The target was a putative ABC transport system ATP-binding protein from Eubacteriales.

Target sequence: MFLEINNIRKSFGESENRIEVLKGINLDIERGEFCVLLGPSGSGKSTLLNIIGGIDSPDAGYISIDGEKTGEMKEKKLTLYRRRHLGYIFQMYNLIPNLTIRENIEVGAYLSEKPLDIKDMLQTLGLYEHQHKLPNQLSGGQQQRTAIGRALIKNPDILLCDEPTGLCGLHKNISLLRGSLHFCSRSSKSIS

Starting binder sequence: PSFAEEAFAETLAFLERMIREEVPYEEYRKAVGEFMDRVFALAEERAGGDEEELRKNALVAGIIMLDLQNGPPKDALEMVLEFIAEYRRANQ

Computed backbone of the complex, before any changes:
């Protein structure tokens, strides 16, 4: 197992207004897994993603990455972890409007010493025939797939997505690109 | 100054403010969005209708955006400083 999430709890607020957002979350993710978090807005998905990324601290439990707990890592190591190993699609696309779809994805390769092949990426995402279009010429689903490509091109160990609407039907293709047949989907009920 | 150098200065000033004011991460993320809107507008303005210059400016702005989105302001600052150094070496 590459990423271990063990009994993660998180609350916000004080006294009678205190709300427990994460209620003892347990989740194991393997290297190369594409993990999709499912659930309604406000279900704690963003909170969990911030804790996994080492940006926010849990109230209880721990995150372990390749056997090392994030709570014991120095800031520089956490920065490297986020940059090299964690693919993170958080909310909308933020595509660069004046760059083509291909160029938008290629920018993500800046973050990597071993980026994935751009032609394979475009083909896997069903974007090859659209690669020279600008973002405003694409559907919302195609724009989301472009953002996924930008996150994947850096060749992360794990990709975490906050319920992307454009992923329907793509999970098998993405698994094949990584050479993994493992696709995992996590319900917000399991993280609540 | 070139678009790149102006964008670098603006980005460093933005990050210094976020760090100094100890801005919570969720507010930082929103502020990054607003800041990058201005940077991309500047990229287009400085290109003056030249498509090749616009693409060069947009690439620089795009890399800054990815650095700002990688994590909290202190992480972003380290990554931006590395990018600035690389950019200046490549353009000597």

All structures and binding outcomes described here came from a predictive model, and none was measured.

## Design 1: Leu66Phe

Leu66, on the binder's third helix, lay against target Val107 and Arg150. With phenylalanine in its place, predicted binding was about the same, and the starting design was retained. The ring kept Val107 and exchanged Arg150 for Gly108, while binder Pro72 settled against target Arg82. The site seemed to accept a larger hydrophobic group without rewarding it.

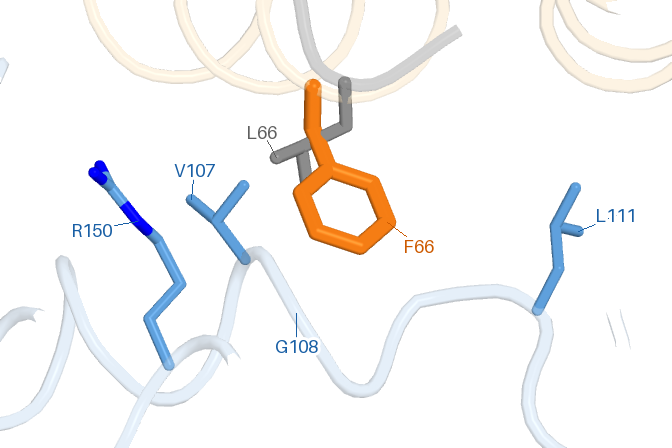
Leu66Phe, with the old side chain gray, the new one orange, and target Val107, Gly108, Leu111 and Arg150 blue. Only one of the repeated predictions is pictured each time, with dashes for its possible hydrogen bonds; a bond that most other predictions lack is treated as absent in the text.

## Design 2: Arg55Gln

Earlier on that helix, binder Arg55 formed a salt bridge with target Glu103. The glutamine variant was predicted to bind far worse and was dropped. The model could no longer place the binder reliably, so there were no new contacts to interpret. Glutamine probably could not supply an adequate substitute for the interaction with Glu103.

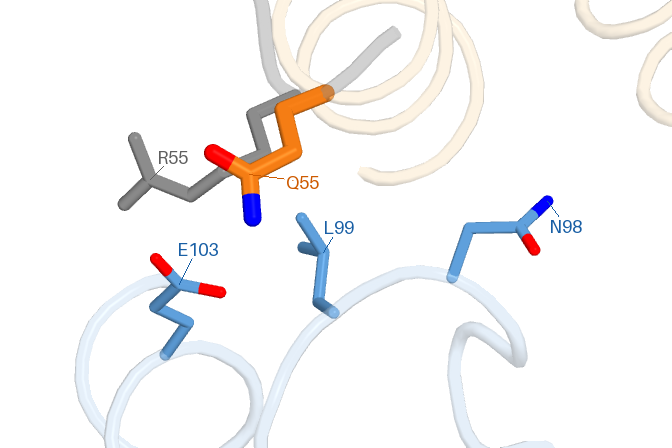
Arg55Gln beside target Asn98, Leu99 and Glu103.

## Design 3: Asp75Pro

Asp75, on the binder's fourth helix, touched and hydrogen-bonded to target Thr79 and paired with Arg82, but also sat near the like charge of target Glu75. Proline made little difference in silico and was not adopted. It rested against target Glu75 and Thr79. Relief of the repulsion may have offset the lost polar bonds, or those bonds may have mattered little.

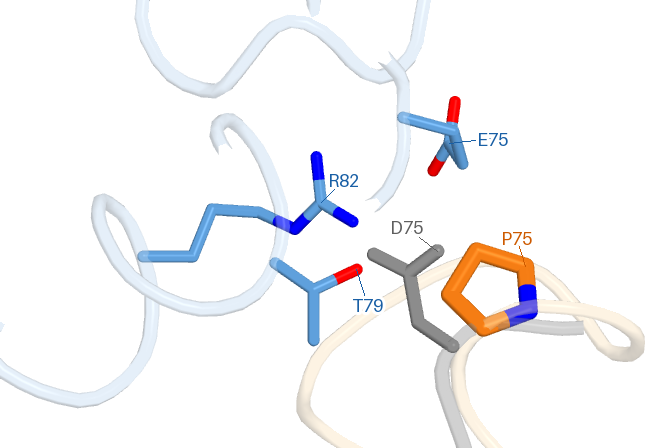
Asp75Pro with target Glu75, Thr79 and Arg82.

## Design 4: Ala58His

The methyl group of Ala58, on binder helix 3, met target Leu99. Changing it to histidine was expected to hurt, so alanine stayed. The ring lay against target Ile96 and Asn98 instead, and binder Met65 lost touch with Ile96. That rearrangement suggested there was little spare room at this position.

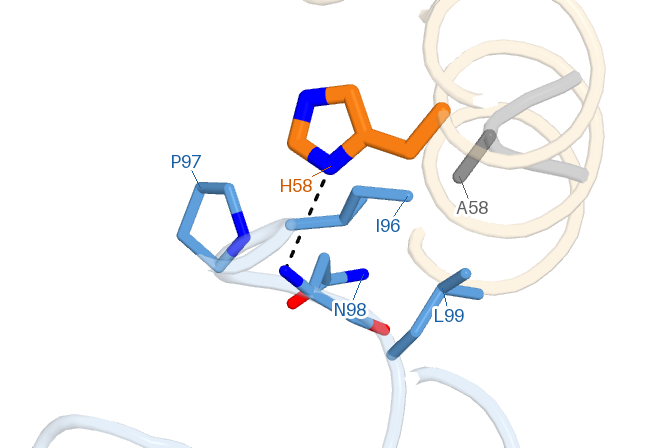
Ala58His near target Ile96, Pro97, Asn98 and Leu99.

## Design 5: Gly62Glu

One helical turn along, binder Gly62 only grazed target Ile96 and Val107. Glutamate here underperformed the starting design by a wide margin in silico and was discarded. No dependable binding arrangement emerged. The helix probably ran too close to the target at this point to fit a long side chain.

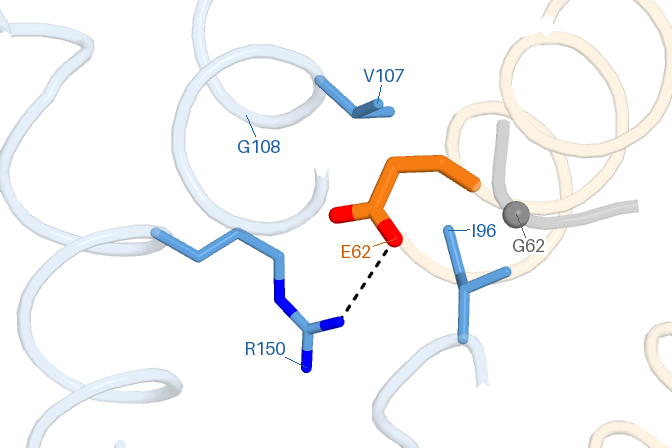
Gly62Glu among target Ile96, Val107, Gly108 and Arg150.

## Design 6: Ala58Val

Binder Ala58, still in contact with target Leu99, was next changed to valine. By the model, this design was much less likely to bind, and it was set aside. Its placement on the target was uncertain. Together with histidine, it pointed to a tight space, in which valine's branching right beside the backbone may have been especially awkward.

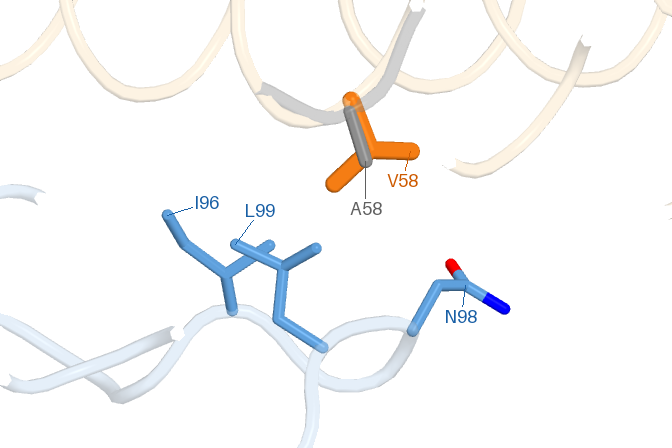
Ala58Val with target Ile96, Asn98 and Leu99.

## Design 7: Asn70Asp

At the end of binder helix 3, Asn70 leaned on target Arg83. Aspartate was predicted to bind worse and was not kept. It left Arg83 and merely brushed target Lys154, and binder Met79 also came away from Arg83. An acid might have seemed suited to such basic neighbors, but it formed no salt bridge to repay the lost packing.

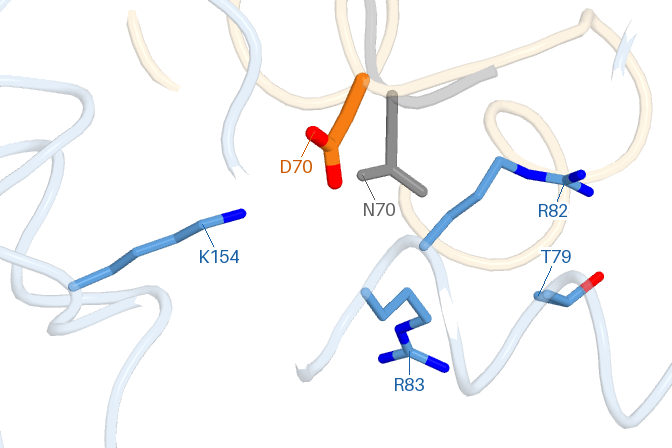
Asn70Asp near target Thr79, Arg82, Arg83 and Lys154.

## Design 8: Gly62Met

Methionine was now put in place of binder Gly62, which made only glancing contact with target Ile96 and Val107. This change was expected to hurt badly, and glycine remained. Again the model found no trustworthy way to seat the binder. Since a flexible hydrophobic chain fared poorly just as a charged one had, size was the likelier problem.

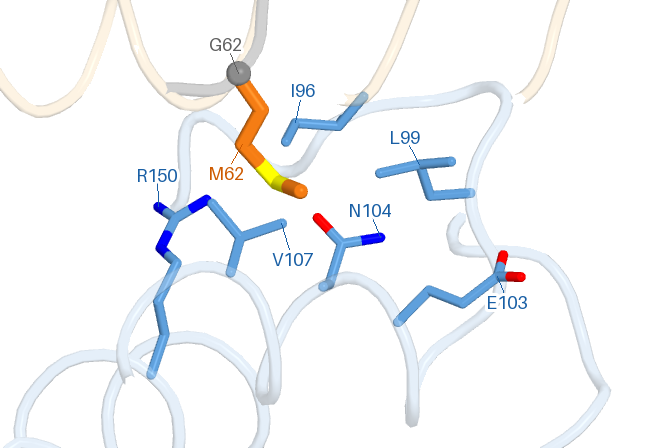
Gly62Met, laid onto the earlier design's pose, with target Ile96, Leu99, Glu103, Asn104, Val107 and Arg150.

## Design 9: Gly71Tyr

Gly71, in the loop between binder helices 3 and 4, scarcely reached target Ile55 and Arg82. The tyrosine variant outperformed the starting design in silico and became the best design so far. Its ring lay against Arg82, and it hydrogen-bonded to target Lys154. Elsewhere, binder Ala58 gained contact with target Asn98 and binder Asp67 bonded to target Tyr110, while binder Glu26 lost its hydrogen bond to target Asn50. Tyrosine probably suited this basic patch because it offered both a flat face for arginine and a hydroxyl for lysine.

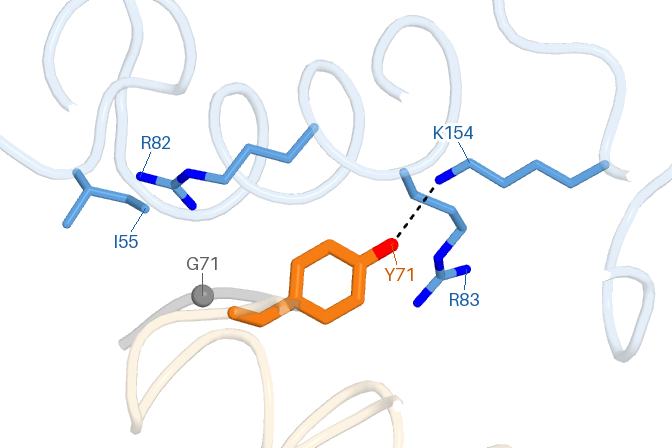
Gly71Tyr with target Ile55, Arg82, Arg83 and Lys154.

## Design 10: Phe83Trp

On binder helix 4, Phe83 sat against target Tyr110. Tryptophan left predicted binding essentially level with the best design so far, so phenylalanine stayed. The larger ring kept Tyr110 and extended to target Leu111, but the added surface apparently offered little beyond the existing aromatic contact.

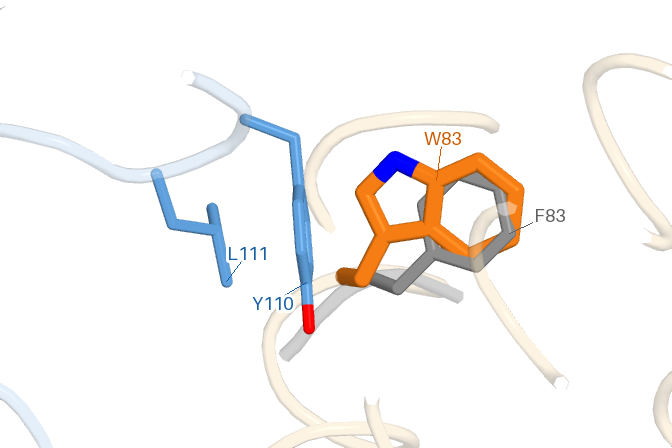
Phe83Trp beside target Tyr110 and Leu111.

## Design 11: Arg55His

Binder Arg55, the salt-bridge partner of target Glu103, was changed to histidine. The design was about as likely to bind, by the model, as the best design so far, and arginine was retained. Histidine hydrogen-bonded to Glu103 and packed against both it and target Leu99, while the bond from binder Asp67 to target Tyr110 disappeared. A salt bridge therefore seemed dispensable if another side chain engaged Glu103 well, although glutamine had been tested before Tyr71 was present, so the comparison was imperfect.

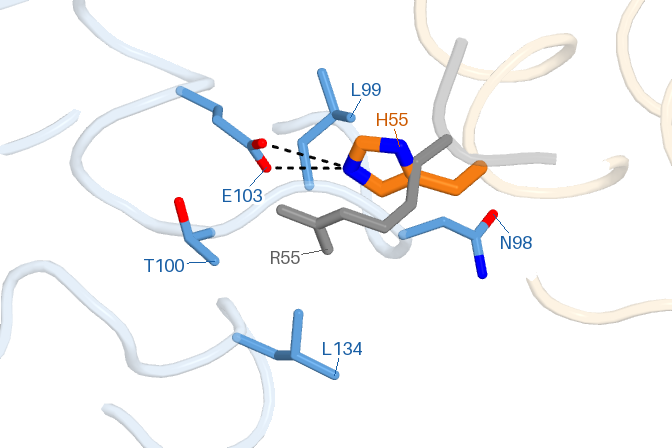
Arg55His with target Asn98, Leu99, Thr100, Glu103 and Leu134.

## Design 12: Glu86Tyr

Glu86, further along binder helix 4, made only marginal contact with target Leu111. A tyrosine there was expected neither to help nor to hurt, and was not carried forward. It was just as loosely associated with Leu111, suggesting that the position lay too far out for its chemistry to matter much.

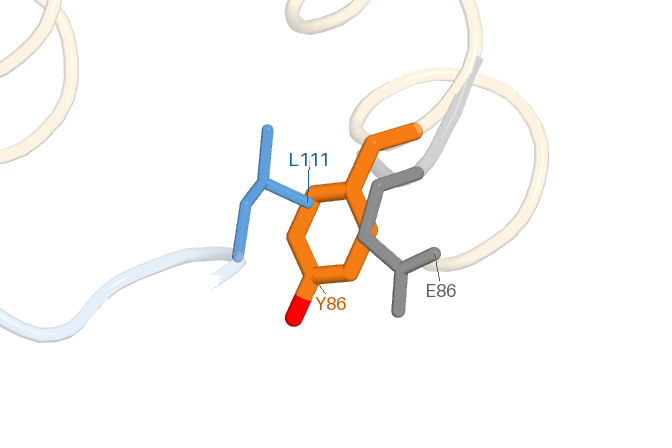
Glu86Tyr near target Leu111.

## Design 13: Leu59Lys

Leu59, on binder helix 3, rested on target Val107. With lysine there, the binder was predicted to bind better, and this became the best design so far, carrying Tyr71 with it. Lys59 lay along target Leu99 and Glu103 and formed a salt bridge with the latter, while binder Ala58 lost contact with target Asn98. Lysine plausibly fitted this boundary between nonpolar and acidic surface by providing a hydrocarbon stem with a positive tip.

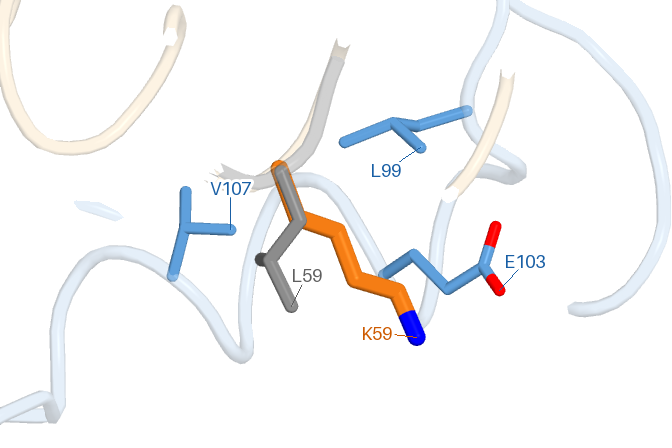
Leu59Lys with target Leu99, Glu103 and Val107.

## Design 14: Asp67Met

Also on binder helix 3, Asp67 touched and hydrogen-bonded to target Tyr110. The change to methionine was expected to help, and it joined Lys59 and Tyr71 in the best design so far. Met67 itself only skimmed target Tyr110 and Leu111, but binder Leu66, Tyr71 and Met79 all came into contact with Leu111. The benefit was probably indirect, with removal of a nearby charge letting these residues close around the target's leucine.

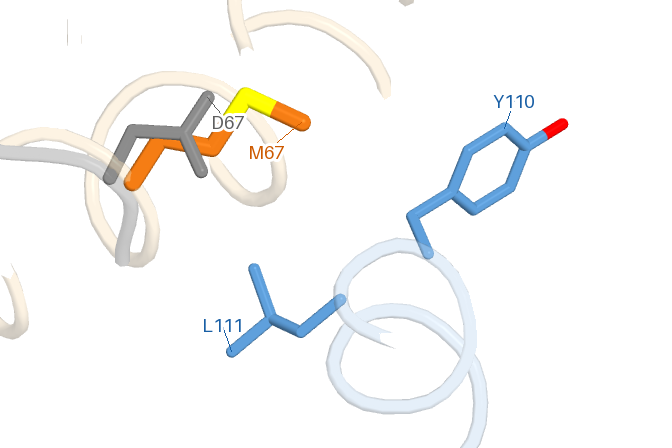
Asp67Met beside target Tyr110 and Leu111.

## Design 15: Leu66Val

Binder Leu66 now contacted target Val107, Leu111 and Arg150. Shortening it to valine gave comparable performance in silico, and leucine was kept. Valine preserved those contacts, and binder Met67 moved onto target Tyr110. Binder Lys59 lost its packing and salt bridge with target Glu103, and binder Met65 left target Asn94. As with phenylalanine, nonpolar character seemed more important here than exact size.

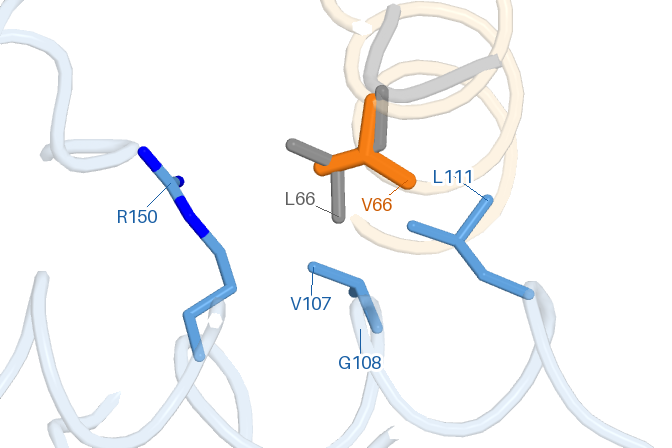
Leu66Val with target Val107, Gly108, Leu111 and Arg150.

## Design 16: Leu66Lys

The same binder leucine, set against target Val107, Leu111 and Arg150, was then changed to lysine. By the model, the result was less likely to bind than the best design so far, and it was dropped. Lys66 retained only Arg150. Binder Ile63 lost target Val107 and binder Tyr71 lost Leu111, although binder Met67 gained target Tyr110. A positive charge was probably unwelcome in a largely nonpolar site bordered by arginine.

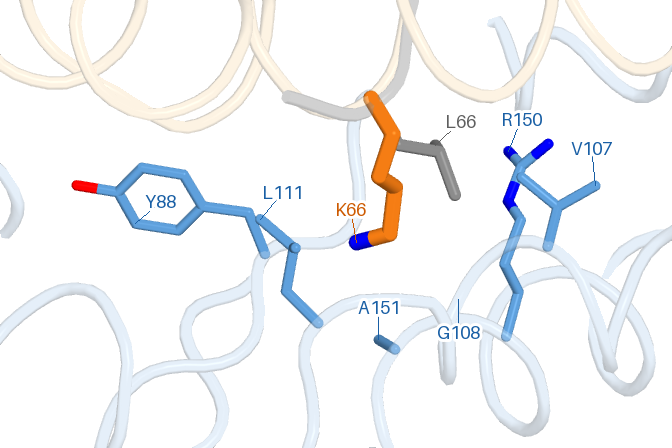
Leu66Lys among target Tyr88, Val107, Gly108, Leu111, Arg150 and Ala151.

## Design 17: Asp75Asn

Binder Asp75 still touched and hydrogen-bonded to target Thr79 and formed a salt bridge with Arg82. Asparagine brought no appreciable shift in predicted binding and was not adopted. It stayed against Thr79 and hydrogen-bonded to Arg82, agreeing with the proline result that this charge was optional. Binder Lys59 again let go of target Glu103 at no evident cost, so that salt bridge alone may not have explained the advantage of Lys59.

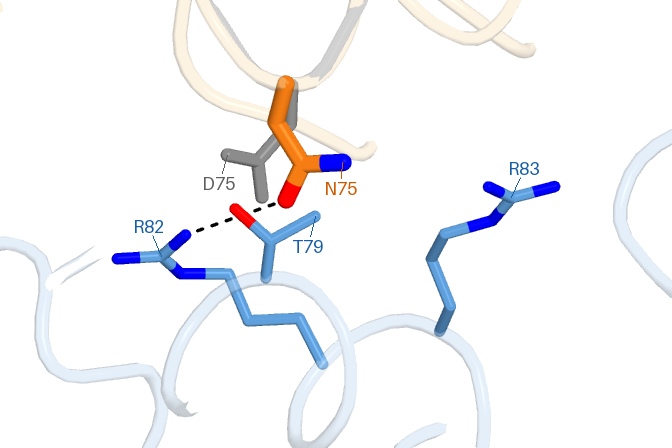
Asp75Asn with target Thr79, Arg82 and Arg83.

## Design 18: Tyr71Gln

By this stage, Tyr71 in the binder's loop packed against target Arg82, Arg83 and Leu111 and hydrogen-bonded to Lys154. Glutamine underperformed in silico, so tyrosine was retained. Like the original glycine, Gln71 hardly reached target Ile55 and Arg82. Binder Ile63 lost target Val107 and binder Met79 lost Leu111, while binder Met67 gained target Tyr110. A polar side chain alone seemed insufficient, with the ring probably helping to organize the surrounding packing.

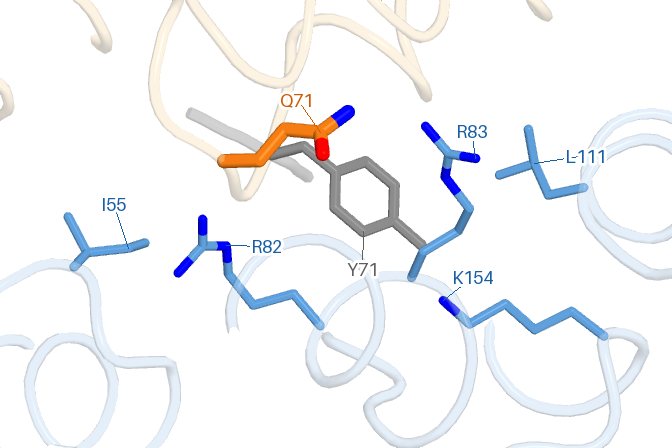
Tyr71Gln with target Ile55, Arg82, Arg83, Leu111 and Lys154.

## The final design

The best design overall was design 14, which combined Leu59Lys, Asp67Met and Gly71Tyr. It was predicted to bind far better than the starting design, and its interface was modelled with confidence.

Final binder sequence: PSFAEEAFAETLAFLERMIREEVPYEEYRKAVGEFMDRVFALAEERAGGDEEELRKNAKVAGIIMLMLQNYPPKDALEMVLEFIAEYRRANQ

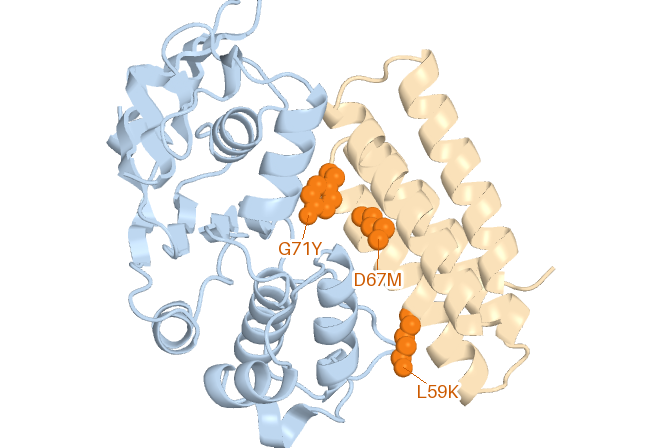
The whole final complex, with the target pale blue, the binder pale orange, and the side chains that differ from the start as orange spheres.

## What this target wants from a binder

The predictions favored a binder whose third helix lay close against target Ile96, Leu99 and Val107, with small residues at binder positions 58 and 62. Beside these, target Glu103 was best served by arginine or histidine at binder position 55 and lysine at 59.

Around target Val107, Tyr110 and Leu111, the model preferred a nonpolar binder surface: leucine, valine or phenylalanine at 66, and methionine over aspartate at 67, alongside Ile63, Met79 and an aromatic residue at 83. For the basic patch of target Arg82, Arg83 and Lys154, it favored tyrosine at binder position 71, able both to pack and to hydrogen-bond. Binder positions 75 and 86 tolerated the changes tried. Other contacts, including binder Tyr25, Arg29 and Phe40 on target Ile55, Phe90 and Ile96 respectively, were present in both the starting and final designs, but their importance went untested.

The predictions argued against aspartate at binder position 70, lysine at 66, and glutamine at 55 or 71. Above all, they disfavored added bulk at 58 and 62, where the binder appeared to need a close approach to the target.